# Nanobody design against a RelE family toxin

The target is a type II toxin-antitoxin system RelE family toxin from Burkholderiales, or possibly one domain of it.

Target sequence: MTNQALKACKTLDAKQYRQVVSAILGLLTNPEPHDSQLMRGASRGERRLDVGEYRVIYAIAGETVEILVVGKRNGDEVYKIWERMS

Starting nanobody, numbered sequentially along the chain: QVQLQESGGGLVQAGGSLRLSCAASGILSNILFVAWYRQTPGKQRERIAIIFSDGVTEYVDSVKGRFTISRDDAKNTMYLQMNSLIPEDTAVYYCNLATMTGRIIRPFWGRGTQVTVSS

All structures and binding outcomes here are computed, and none has been tested experimentally.

## A98→T

The prediction is that A98→T, in CDR3, weakens binding. Either side chain only grazes target L28, but binder F33 trades L28 for target V21, and binder R103 loses target L68. The branched threonine may nudge its neighbours. The starting design remains the template.

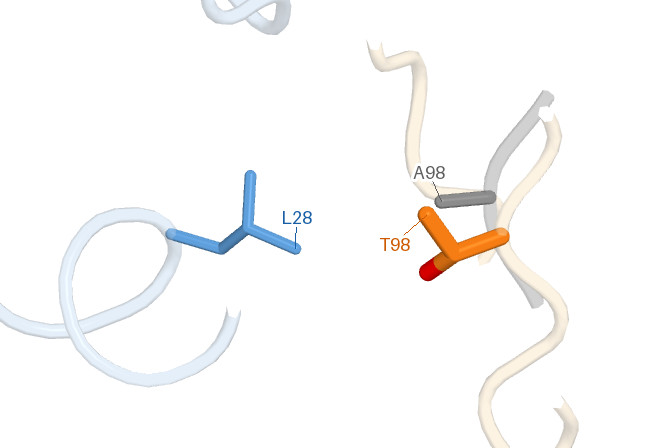
A98→T near target L28, with the old side chain gray, the new one orange and target residues blue. Dashes in these pictures mark polar contacts in a single prediction; the discussion ignores those that don't recur across predictions.

## S53→E, G102→M and I104→N

The computed call on S53→E, G102→M and I104→N is far worse, with no reliable placement on the target. In the template, CDR2's S53 hydrogen-bonds to target Y17, while in CDR3, G102 skims the target's N-terminus and I104 rests on target T64 and E66. Any of the three substitutions could be responsible.

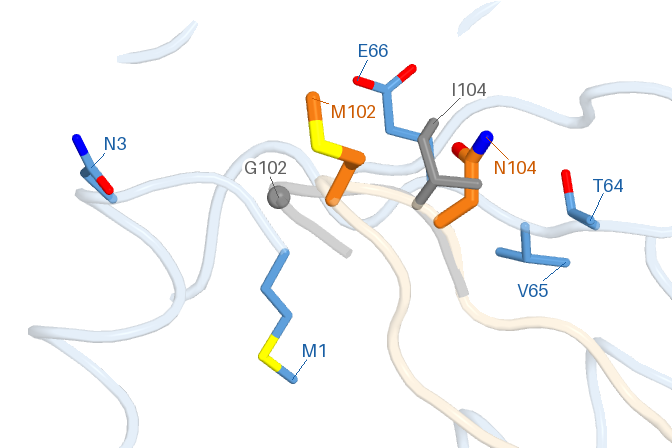
I104→N and G102→M with target M1, N3 and T64 to E66.

## I105→P and P107→V

The mutant with I105→P and P107→V is predicted to fall far short of the template and has no dependable binding mode. Both original CDR3 residues contact target L28, and I105 forms a backbone hydrogen bond with target V65. Proline lacks an amide hydrogen and could disrupt that pairing, though its effect is not isolated.

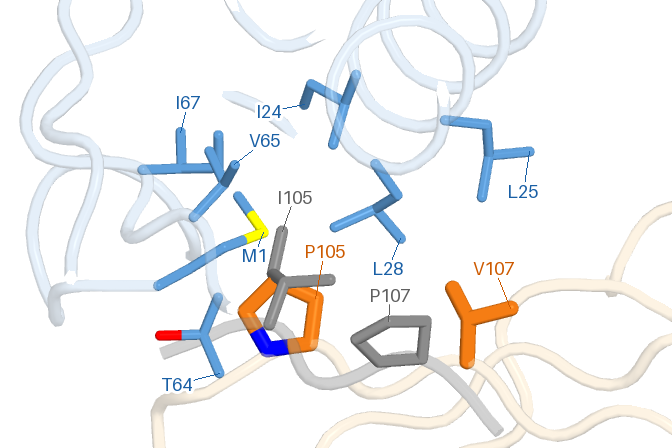
I105→P and P107→V with target residues including L28, V65 and I67.

## T101→N, I105→M and P107→R

The substitutions T101→N, I105→M and P107→R greatly reduce predicted affinity, leaving the complex uncertain. Binder T101 has no consistent target contact, so suspicion falls on the other two, which put long, flexible side chains where more compact ones meet target L28.

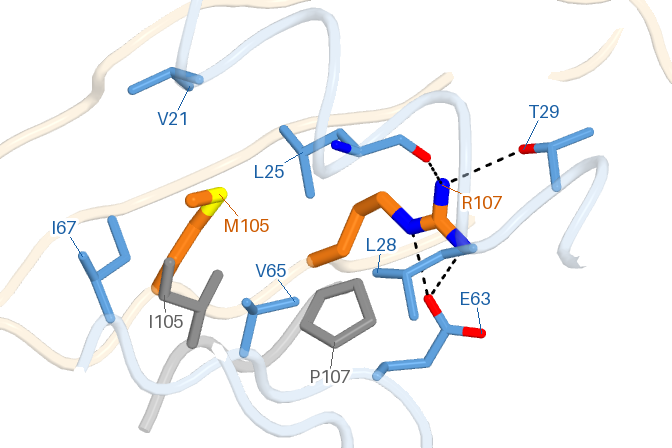
I105→M and P107→R with target residues including L28, E63 and I67.

## R103→K

For R103→K in CDR3, the computed verdict is a loss. Lysine keeps the backbone hydrogen bond to target I67 and still touches target E66, but loses the E66 salt bridge and the packing against I67 and L68. Charge alone seems insufficient without arginine's reach and broad guanidinium group.

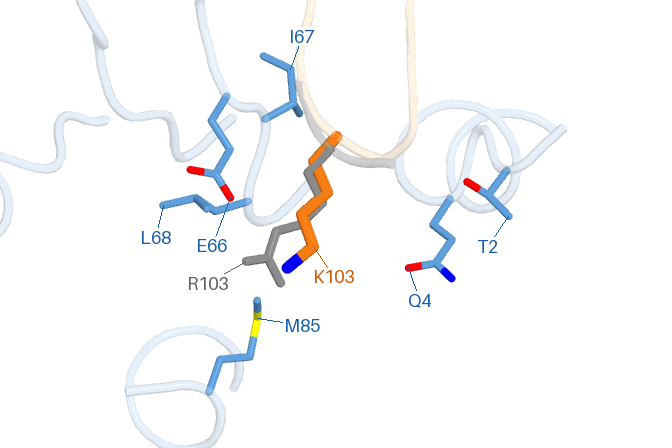
R103→K with target residues including E66, I67 and L68.

## I50→V, F52→L and S53→K

The model estimates that I50→V, F52→L and S53→K, all in CDR2, probably diminish binding. Position 50 still just brushes target L25. L52 keeps target R18 but swaps V21 for Y17, and K53 leans on Y17 without serine's hydrogen bond. CDR3 also loses contacts with target L68 and E63, suggesting a wider shift.

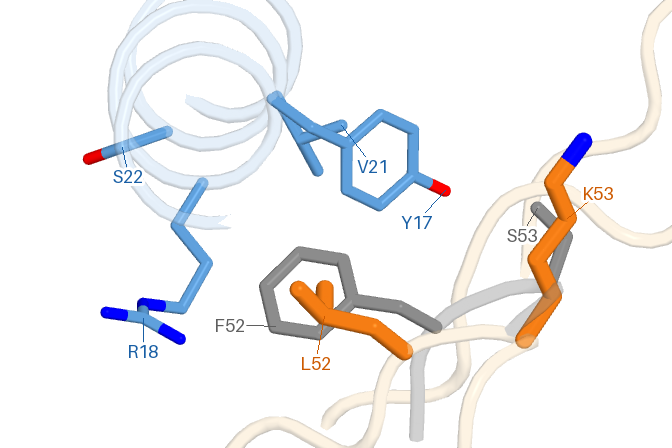
F52→L and S53→K with target Y17, R18, V21 and S22.

## I50→T and I105→V

The expectation is that I50→T and I105→V strengthen binding. Binder T50 is as marginal to target L25 as isoleucine is. V105 keeps target L28 and the backbone bond to V65, while exchanging I67 for I24. The shorter hydrophobic side chain may fit better between the target's helix and strand, though the credit belongs to the pair. This mutant becomes the template.

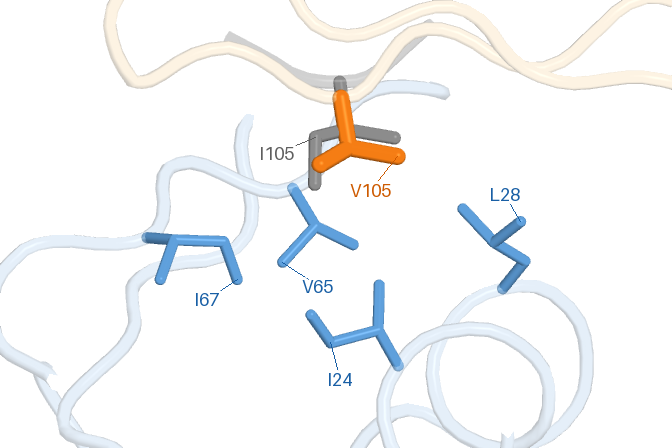
I105→V with target I24, L28, V65 and I67.

## E58→D, A98→S and V105→T

For E58→D, A98→S and V105→T, the predicted call is far worse, and no trustworthy complex emerges. In the template, binder E58 and A98 only graze target S22 and L28, respectively. Threonine keeps valine's shape at 105 but would bring a hydroxyl against target I24 and L28, a plausible though unproven cost.

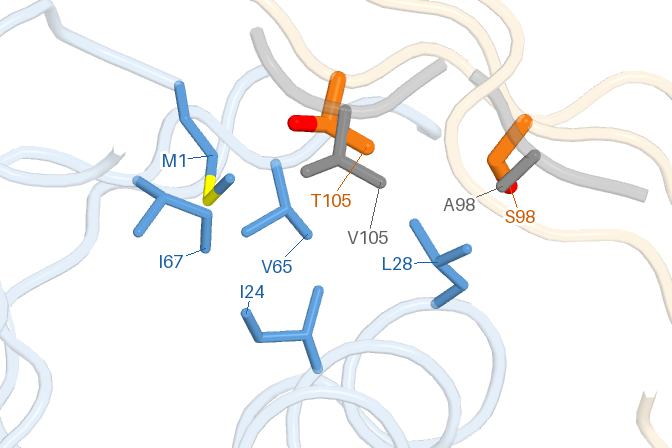
V105→T and A98→S with target residues including I24, L28 and V65.

## V56→T and V105→I

The mutant with V56→T and V105→I underperforms the template in the prediction. In CDR2, T56 makes little of valine's contact with target R18, and binder D54 loses its salt bridge to that arginine. I105 keeps its backbone bond but lies against target V65 and I67 instead of I24 and L28, while binder M100 loses I67. Either region could explain the decline.

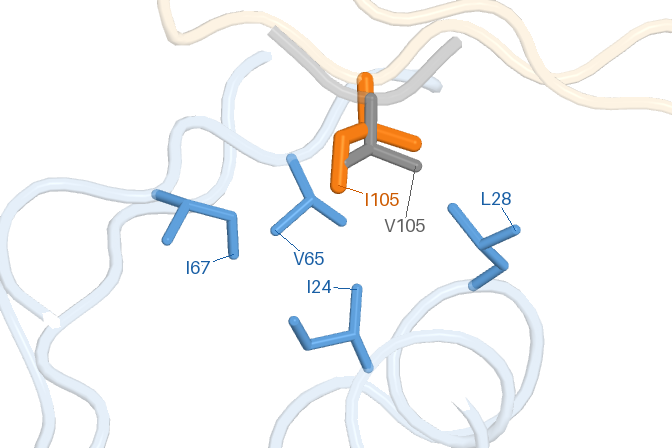
V105→I with target I24, L28, V65 and I67.

## L32→I and P107→Q

The L32→I and P107→Q substitutions sharply lower predicted affinity. In CDR1, position 32 remains peripheral, while Q107 keeps target L28 but gives up E63. Binder F33, R47 and W109 also lose target L28, L25 and T29, respectively. Proline's rigidity may help seat the binder along this helix, although L32→I could contribute.

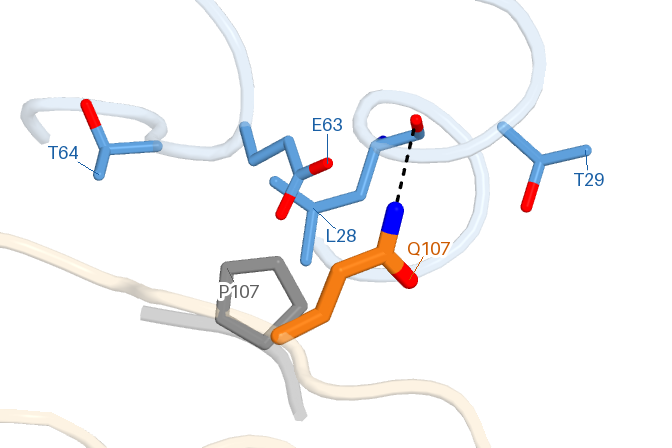
P107→Q with target L28, T29, E63 and T64.

## V105→I and P107→S

With V105→I and P107→S, the modelled verdict is a heavy loss, and the binder finds no convincing position. Isoleucine at 105 allows a defined complex in earlier designs, which points toward serine. It would loosen the backbone and offer target L28 less nonpolar surface than proline does.

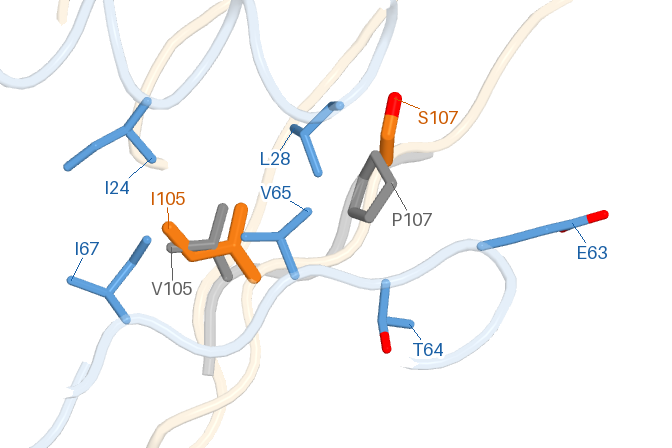
V105→I and P107→S with target residues including I24, L28 and E63.

## D54→W, A98→I and P107→F

The model estimates that D54→W, A98→I and P107→F greatly diminish binding, with the docking unresolved. Tryptophan cannot replace binder D54's salt bridge to target R18, and the other two add bulk near target L28. Lost charge pairing and crowding are both plausible.

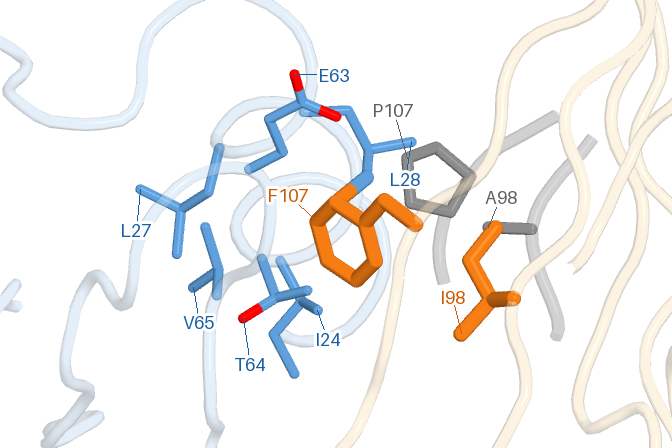
P107→F and A98→I with target residues including L27, L28 and E63.

## V105→I and P107→K

The forecast is that V105→I and P107→K weaken binding severely, again without a credible complex. Lysine might in principle pair with target E63, but no benefit appears. As with serine, losing proline's ring beside target L28 is the likelier cause.

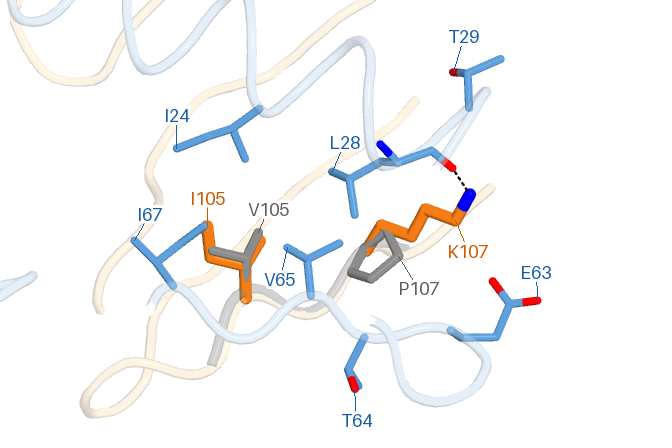
V105→I and P107→K with target residues including L28, T29 and E63.

## I31→V, S53→T and M100→W

The computed call on I31→V, S53→T and M100→W is better. Where CDR3's M100 rests on target I67, tryptophan also reaches A5, L6, C9 and I24. Filling this largely hydrophobic patch is the likeliest source of the gain, since binder position 31 has no lasting contact and T53 loses the hydrogen bond to target Y17.

Elsewhere, framework R47 trades target L25 for a hydrogen bond to S22, and binder P107 adds target T64. Binder F33 loses target L28, and R103 no longer lies against target I67. This mutant becomes the template.

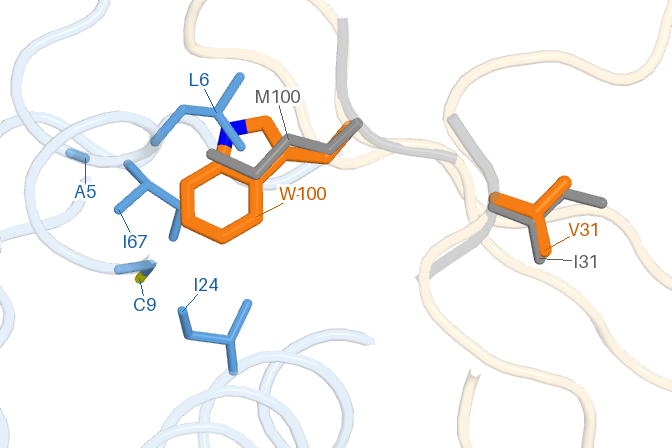
M100→W and I31→V with target A5, L6, C9, I24 and I67.

## S29→L

The mutant with S29→L roughly matches the template in predicted binding. Neither side chain at this CDR1 position engages the target consistently, so the added hydrophobic surface apparently has nothing to cover. The template keeps serine.

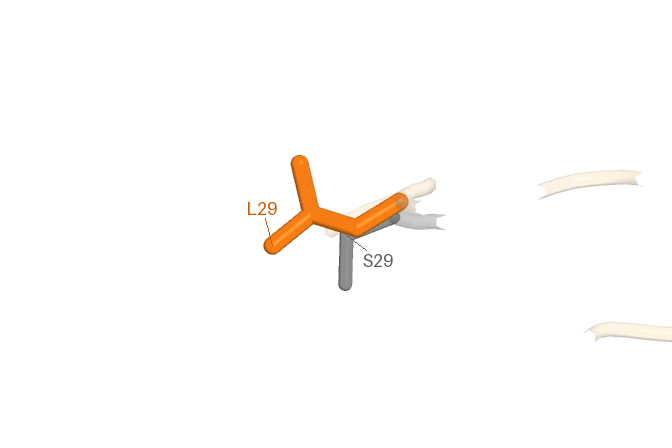
S29→L, with no target residue close enough to draw.

## F33→W, W100→I and V105→F

The substitutions F33→W, W100→I and V105→F greatly reduce expected affinity and leave the binder's placement in doubt. They add bulk against target L25 and between target I24, L28 and I67, while removing the large ring beside target L6. Crowding, an underfilled patch or both may be responsible.

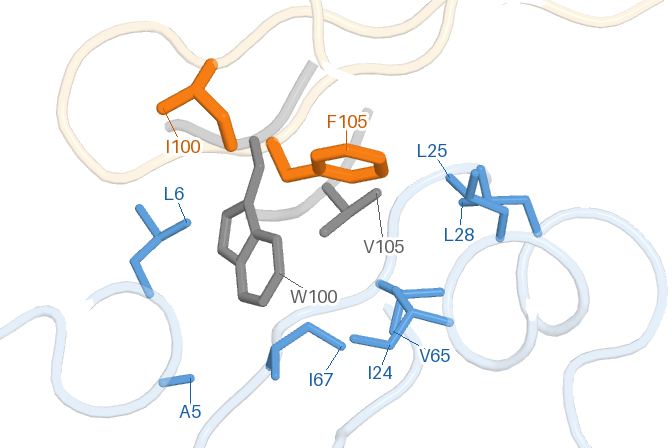
V105→F and W100→I laid onto the template's pose, with target residues including L6, I24, L28 and I67.

## F33→A

For F33→A in CDR1, the predicted verdict is a large gain. Alanine still contacts target L25, while binder R47 regains L25 and adds a hydrogen bond to the backbone of target S22. Removing the ring probably lets the framework settle closer to the helix. This mutant becomes the template.

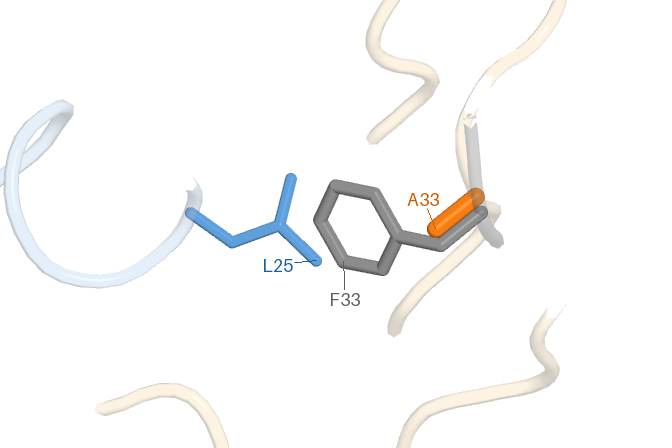
F33→A beside target L25.

## L32→T and G102→E

The model estimates that L32→T and G102→E leave binding about the same. Binder position 32 exchanges nonpolar contact with target V21 for a hydrogen bond to target Y17, perhaps an even trade. E102, like glycine, only skims the target's N-terminal region. Neither substitution is kept.

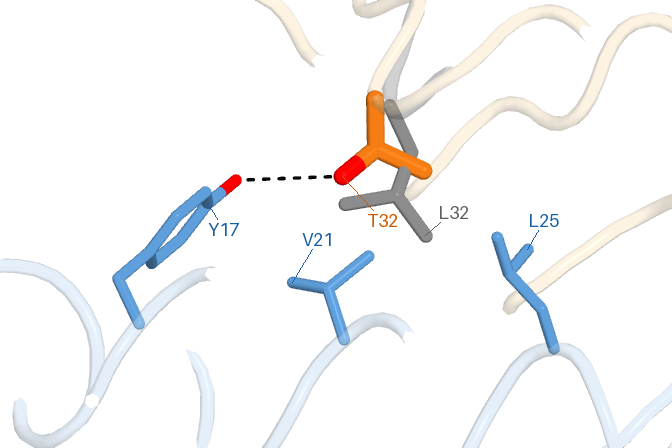
L32→T with target Y17, V21 and L25.

## What the predictions favor

The best design carries I31→V, F33→A, I50→T, S53→T, M100→W and I105→V. It is predicted to bind far better than the start, with a confidently modelled interface.

Final sequence: QVQLQESGGGLVQAGGSLRLSCAASGILSNVLAVAWYRQTPGKQRERIATIFTDGVTEYVDSVKGRFTISRDDAKNTMYLQMNSLIPEDTAVYYCNLATWTGRIVRPFWGRGTQVTVSS

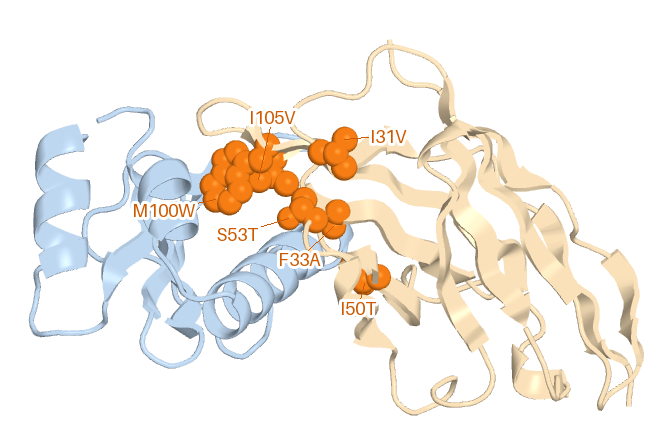
The final complex, with the target pale blue, the binder pale orange and the substituted side chains as orange spheres.

The predictions favor a CDR3 that pairs with the target's strand, through backbone hydrogen bonds from binder 103 to I67 and from binder 105 to V65. Arginine at 103 adds a salt bridge to target E66 that lysine does not reproduce. A large aromatic at binder 100 appears to suit the patch around target L6, C9 and I24, and a compact hydrophobic residue at 105 suits target I24 and L28. Proline is the safest choice at 107: every mutant replacing it fares far worse, although each carries other substitutions.

Along the target's helix, a small side chain at binder 33 is favored, apparently making room for R47 to meet target S22 and L25. Binder F52, D54 and V56 surround target R18 with nonpolar contacts and a complementary charge, and are worth keeping.

The predictions argue against bulk at binder 33, enlarging A98 and replacing R103. Polar or large residues at 105 appear only in poorly performing combinations, and the lone substitution at 29, away from the interface, brings no computed benefit.